Side-chain replacements in a nanobody against an MmcQ-like protein

A histidine projects from a strand of the MmcQ-like protein from Bacteroidota, offering a binder both a flat ring to lie against and nitrogens for hydrogen bonding. The nanobody variants compared here were modelled against the site around it. All structures and binding outcomes were computed, and none was measured.

Target sequence: MEAQTFISHCLSFEEVIEVPHFEKRSFQINKKIFATLDVKQNKATFKLSAIDQSVFYDFNPISIQRATGAWGKQGWTIFNLTELKDEMIIDALTLSYCNVAPKKLSEKYKNQI

Starting nanobody: EVQLVESGGGLVQAGGSLRLSCAASGFTSDYAIDYWYRQAPGKQRVVVASIDSDGDIEYSNSVKGRFTISRDNAKNTVYLQMNSLKPEDTAVYYCARIQLLRDAAEFHWGQGTQVTVSS

Backbone model:
Amino acid sequence: MEAQTFISHCLSFEEVIEVPHFEKRSFQINKKIFATLDVKQNKATFKLSAIDQSVFYDFNPISIQRATGAWGKQGWTIFNLTELKDEMIIDALTLSYCNVAPKKLSEKYKNQI
Amino acid sequence: EVQLVESGGGLVQAGGSLRLSCAASGFTSDYAIDYWYRQAPGKQRVVVASIDSDGDIEYSNSVKGRFTISRDNAKNTVYLQMNSLKPEDTAVYYCARIQLLRDAAEFHWGQGTQVTVSS
């Protein structure tokens, strides 16, 4: 998935704003970050449950990695957008938004996951 | 309640130095990324420096070699040493923090401190 397409998907979720961090982009709802993008490496990072993190990692342990240290232990998982199918990236992004967003907002996306 | 409070801003001549401080309180995580942003009049807020819990540091090209970010974990305070100041460094400087919690990564802003560099 190209970086511009990924950014458009992030901004398509209700009440999402972007905060830039040098060469990285972060996407948040109500001050809580649910996705980041490293534009140079074309890698995104999502907040996943421990179960989902393990499932995605086991599917493709080369292109999907746990973040280092405490971030990985809290479910933050790195996805290589160049090597992965768009449907998988969208599924993981949607799970991350639903993990972070208020239940009122996330309910409209639950049928996608 | 979480708070970030900047101090150390002021008026300085070009070529001078200032040290900004960001005192943090009410944060419950040892895992954070601290930032300094600045906003010049009529411009958007941009990042100038960052430091994470592992001590990894990043600078914008416009301040690299002139500014130094540091962190005192015992005081829960982040510093920005600004040397060789230029008129284009005139801005409101904001500290910010991402804190890693069990169920969220939360982003917080400080109130800002004015830095004015006269020619």

Residues are numbered sequentially along each chain, not by an antibody convention. In the starting model, that histidine, His21, formed hydrogen bonds with the binder's Tyr35 and Tyr37, while its neighbour Phe22 met the binder's Val47 and Glu58. In CDR3, Leu100 rested against the target's helical residues Ala70, Trp71 and Gln74, and Ala105 and Phe107 made main-chain hydrogen bonds with the target's Ile33 and Lys31, respectively. Each candidate was built from and compared with the best design up to that point, called the parent.

The first candidate carried E58N/R102P, and the predicted effect was positive. In CDR2, Asn58 lay against the target's Phe22 as glutamate had. In CDR3, Arg102 had only grazed the target's Lys47 and Gln74, whereas the backbone of Pro102 formed a hydrogen bond to Lys47. Proline may have steadied the loop or relieved repulsion between positive charges, but neither replacement was tested alone. Both were carried forward.

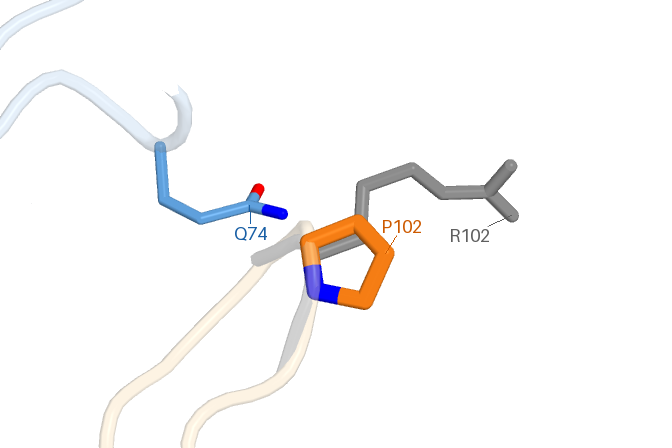
R102P is shown near the target's Gln74, with the old side chain in gray, the new one in orange and target residues in blue. Here and below, any dashes link polar atoms that lie close in one sampled model; some don't hold up in repeat predictions, and the text doesn't count them.

Y35K, in CDR1, was predicted to be deleterious. Like tyrosine, lysine touched the target's His21 and hydrogen-bonded to it. Elsewhere, however, the binder's Ile98 lost contact with the target's Trp71, and Pro102 lost its bond to the target's Lys47. A flexible, charged chain was probably a poor substitute for a ring beside the histidine, and the parent was kept.

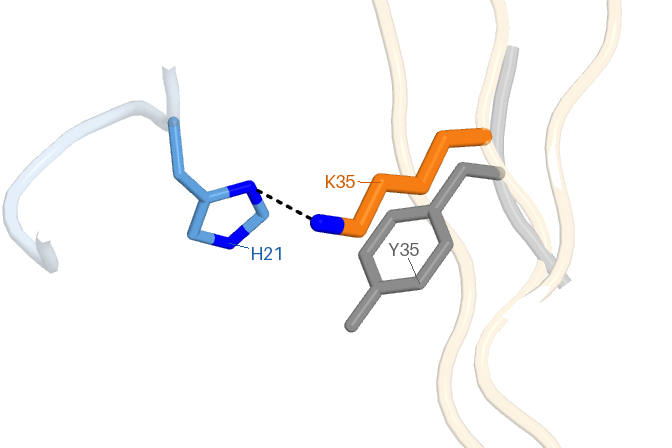
Y35K is shown beside the target's His21.

The CDR3 replacement F107Y had a strongly negative predicted effect. Phe107 had nestled against the target's Val19 and Gln28 while bonding through its backbone to Lys31, but the tyrosine variant could not be placed reliably on the target. Since tyrosine adds only a hydroxyl, the site may lack either the room or a polar partner for that group.

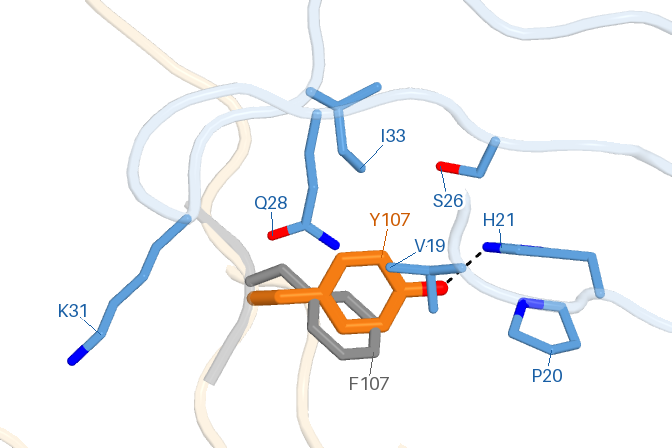
F107Y is shown among target residues including Val19, His21, Gln28 and Ile33.

A104E/F107M was expected to hurt binding severely. In the parent, these CDR3 positions lay against the target's Lys32 and against its Val19 and Gln28, respectively. The candidate gave no dependable model of the complex. Although glutamate beside a lysine might look attractive, nearby opposite charges do not guarantee a salt bridge, and this pair alone could not show which replacement was responsible.

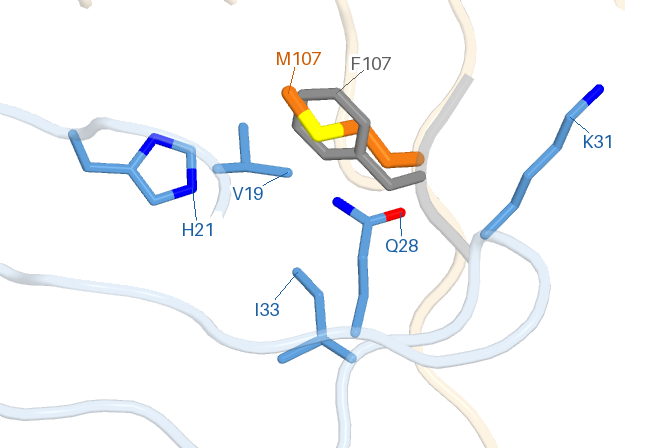
F107M is shown with the target's Val19, His21, Gln28, Lys31 and Ile33.

For N58D/L101P, the predicted effect was large and negative. Asn58 had contacted the target's Phe22, and Leu101 in CDR3 had only brushed its Gln74. After the change, the binding geometry was uncertain. Aspartate introduces a charge beside an aromatic ring, and proline constrains the backbone next to the binder's Leu100, so either could have contributed.

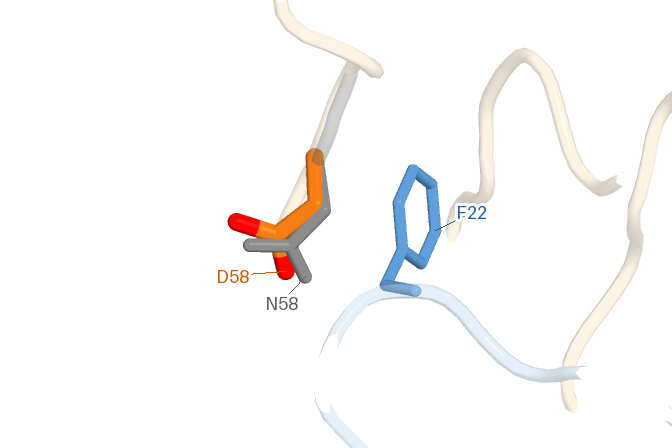
N58D is shown near the target's Phe22, with the variant superimposed on the parent's pose.

I98L/L100I, within CDR3, was predicted to be highly deleterious. Ile98 had touched the target's Ile33 and Trp71, and Leu100 had covered its Ala70, Trp71 and Gln74. No trustworthy arrangement emerged for the variant. Leucine and isoleucine have the same composition and differ in where they branch, which suggests that shape mattered at one or both positions.

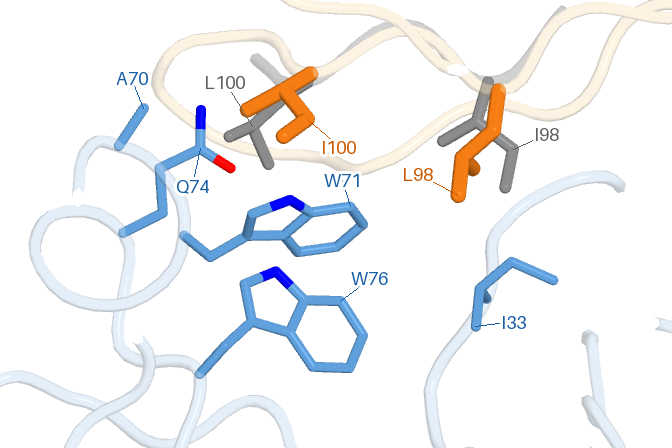
I98L/L100I is shown with the target's Ile33, Ala70, Trp71, Gln74 and Trp76.

The next candidate, I33L/F107L, was expected to hurt greatly. The binder's Ile33, in CDR1, had leaned on the target's Trp71, and Phe107 on the target's Val19 and Gln28. The new contacts could not be assigned with confidence. Keeping both positions hydrophobic was evidently insufficient, although the cost of each change remained unknown.

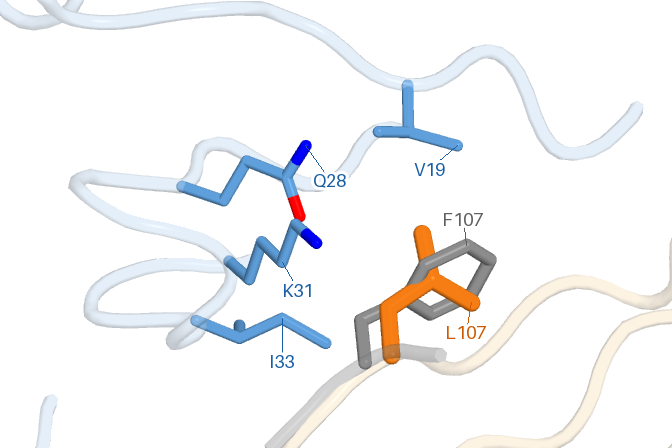
F107L is shown with the target's Val19, Gln28, Lys31 and Ile33.

Combining replacements as L101P/F107M gave a strongly negative prediction. The parent's light contact from Leu101 to the target's Gln74, and its closer ones from Phe107, could not be followed into the variant, whose placement was unreliable. Each replacement had now appeared in two unfavorable pairs, but neither had been examined alone.

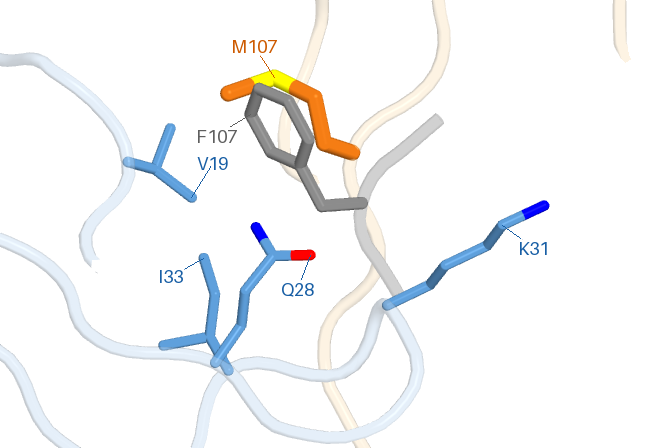
F107M is shown beside the target's Val19, Gln28, Lys31 and Ile33.

S29A/N58E was predicted to be beneficial. Position 29, in CDR1, made no consistent contact as serine or alanine, and the restored Glu58 met the target's Phe22 as asparagine had. Elsewhere, the binder's Phe107 gained contact with the target's His21, while Pro102 lost its bond to the target's Lys47. A small shift in fit may have helped, but the contacts did not reveal which replacement mattered. The new parent carried Ala29, Glu58 and Pro102.

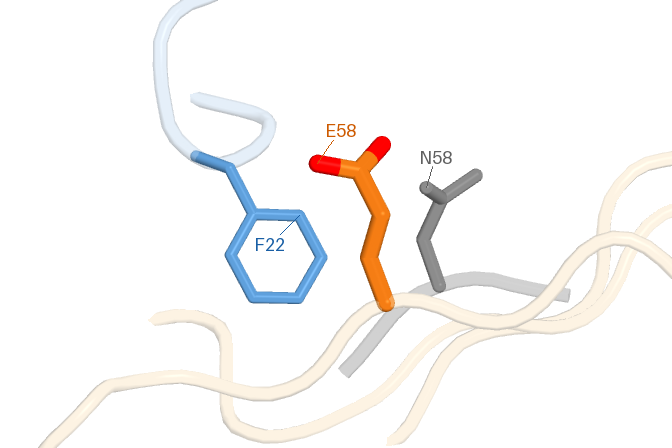
N58E is shown next to the target's Phe22.

With Y59W, in CDR2, the predicted effect was negative. Both rings made only glancing contact with the target's Phe22. The binder's Ser50 gained contact with that residue, but its Tyr31 lost contact with the target's Trp71. The larger ring may have shifted the binder without adding useful surface of its own.

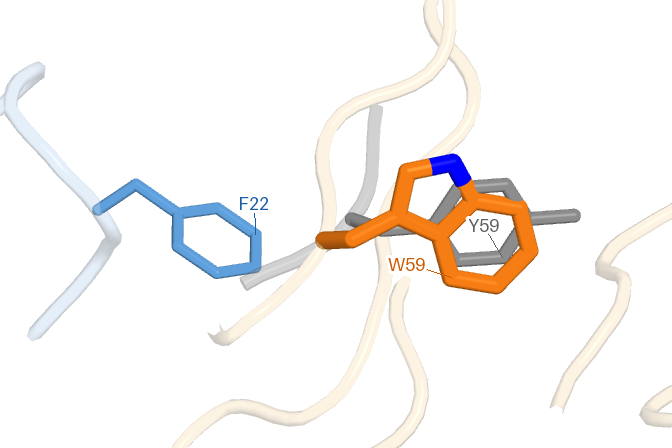
Y59W is shown near the target's Phe22.

E58D/L101Y was expected to be very deleterious. Aspartate preserved the contact with the target's Phe22, and tyrosine skimmed the target's Gln74 just as leucine had. One side chain became shorter and the other bulkier, but the contacts did not explain so large a loss.

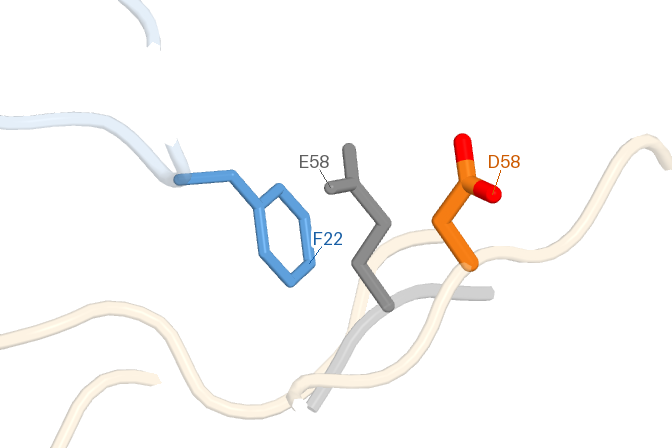
E58D is shown beside the target's Phe22.

The prediction for Y59H/E106N was sharply negative. Both binder positions had been peripheral, with Tyr59 just reaching the target's Phe22 and Glu106, in CDR3, just reaching its Lys31 and Lys32. The variant had no well-defined position on the target. Removing a negative charge near those lysines may have cost some attraction, although the smaller, more polar ring at position 59 could also have been responsible.

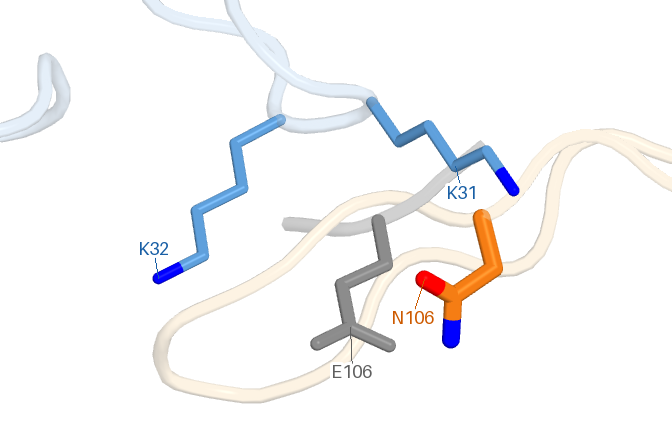
E106N is shown with the target's Lys31 and Lys32.

D103P/F107P, both in CDR3, was expected to hurt substantially. Asp103 had lightly touched the target's Lys47, while Phe107 had lain against its Val19, His21 and Gln28 and paired with the backbone of Lys31. No credible complex was obtained. Proline has no amide hydrogen and restricts the main chain, so it plausibly disrupted that pairing, the loop's shape or both.

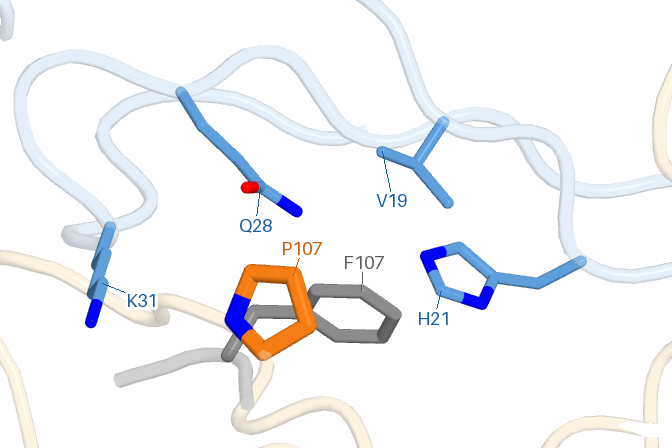
F107P is shown with the target's Val19, His21, Gln28 and Lys31, with the variant superimposed on the parent's pose.

In CDR1, D30Q/Y35S had a large negative predicted effect. Position 30 had no stable contact before or after. Tyr35 had supplied both a ring and a hydrogen bond to the target's His21, which serine scarcely reached. The binder's Phe107 also lost contact with His21 and gained it with the target's Ile33. Leaving the histidine poorly covered is the likeliest explanation, though Y35S was not isolated.

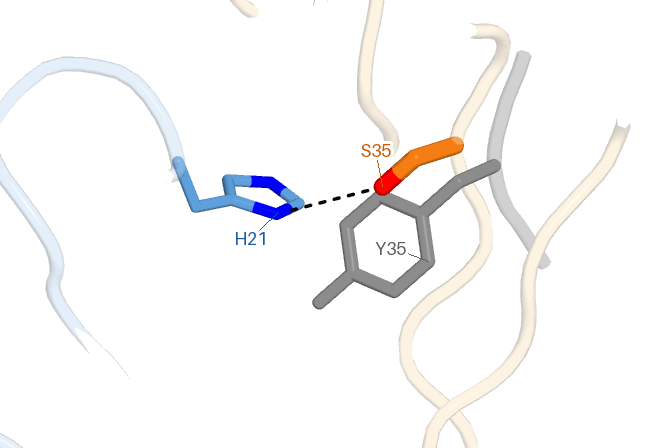
Y35S is shown beside the target's His21.

L101P on its own was predicted to be strongly deleterious. Leucine had made only marginal contact with the target's Gln74, yet with proline the binder could not be positioned with confidence. The damage probably arose in the backbone, which must hold the adjacent Leu100 against the target's helix. This replacement could by itself account for the earlier pairs that contained it.

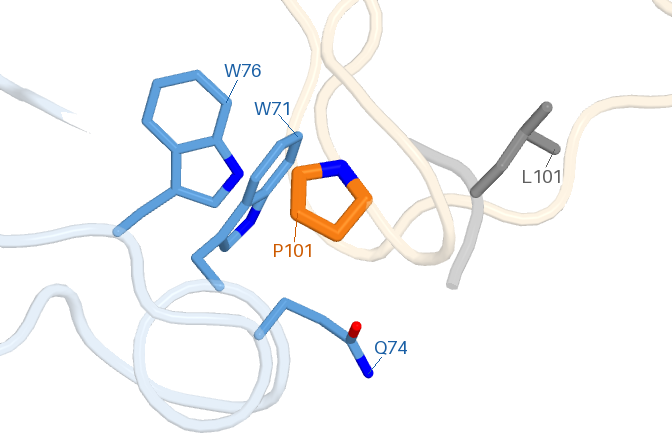
L101P is shown with the target's Trp71, Gln74 and Trp76.

For I33V/A104P, the expected effect was severely negative. The binder's Ile33 had no persistent target contact in this parent, whereas Ala104 sat against the target's Lys32. The variant's model was too uncertain to interpret. Proline may have distorted the main-chain pairing of the neighbouring Ala105, or valine may have altered packing within the nanobody.

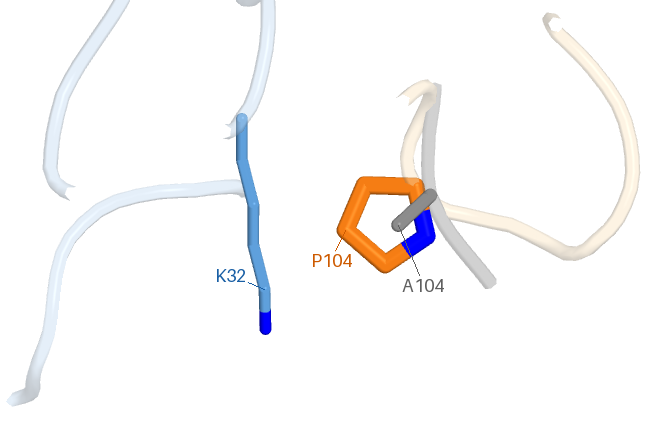
A104P is shown next to the target's Lys32.

F107M on its own was expected to help, and it was carried forward. Methionine retained phenylalanine's contacts with the target's Val19, His21 and Gln28, along with the backbone bond to Lys31. The contacts therefore did not explain the gain, but a flexible, unbranched, nonpolar chain may fit this space more easily than a rigid ring. The result points to A104E and L101P as the likely liabilities in the earlier methionine pairs, although those came from a different parent.

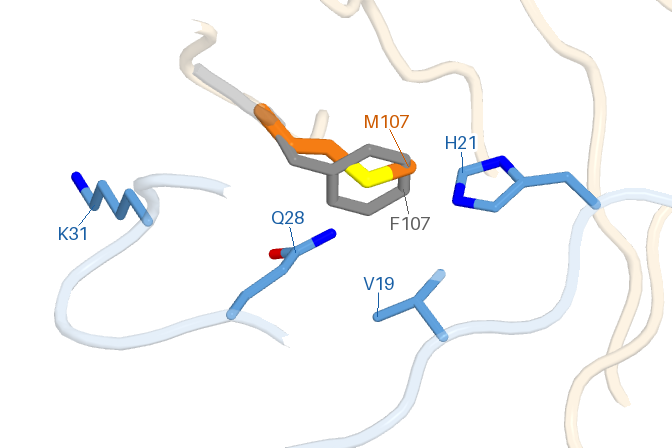
F107M is shown with the target's Val19, His21, Gln28 and Lys31.

The best design of the series differed from the start by S29A/R102P/F107M. It was predicted to be far better than the starting nanobody, and its interface was modelled with confidence.

Final nanobody: EVQLVESGGGLVQAGGSLRLSCAASGFTADYAIDYWYRQAPGKQRVVVASIDSDGDIEYSNSVKGRFTISRDNAKNTVYLQMNSLKPEDTAVYYCARIQLLPDAAEMHWGQGTQVTVSS

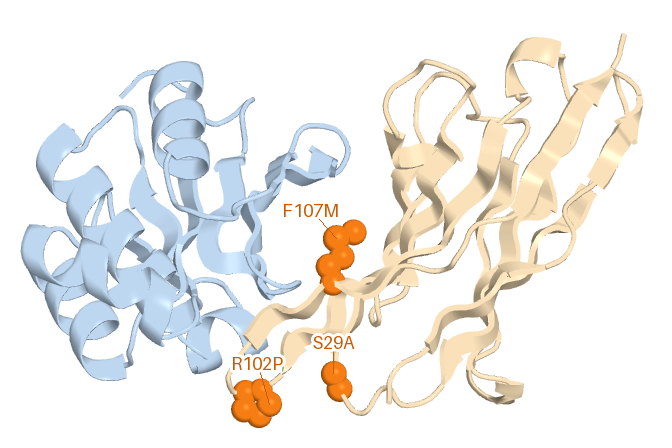
The whole final complex is shown with the target in pale blue, the binder in pale orange and the side chains that differ from the start as orange spheres.

Against this target, the predictions favor a binder that surrounds His21 with rings able to form hydrogen bonds, here Tyr35 and Tyr37, and that meets the target's Phe22 with Val47, Ser50 and Glu58. They favor a CDR3 whose backbone pairs with the target at positions 105 and 107. At 107 a pliable nonpolar side chain ranked highest, with methionine ahead of phenylalanine and tyrosine far behind. The best design also kept Ile98 against the target's Ile33, Leu100 against the helix bearing Trp71, and small alanines at 104 and 105.

The predictions disfavor lysine at binder position 35, tryptophan at 59 and proline at 101, even though proline was accommodated at 102. On the weaker evidence of paired replacements, they also argue against shrinking Tyr35, placing aspartate at 58, exchanging the branching at 98 and 100, removing the charge at 106, enlarging Ala104, or introducing proline at 103 or 107.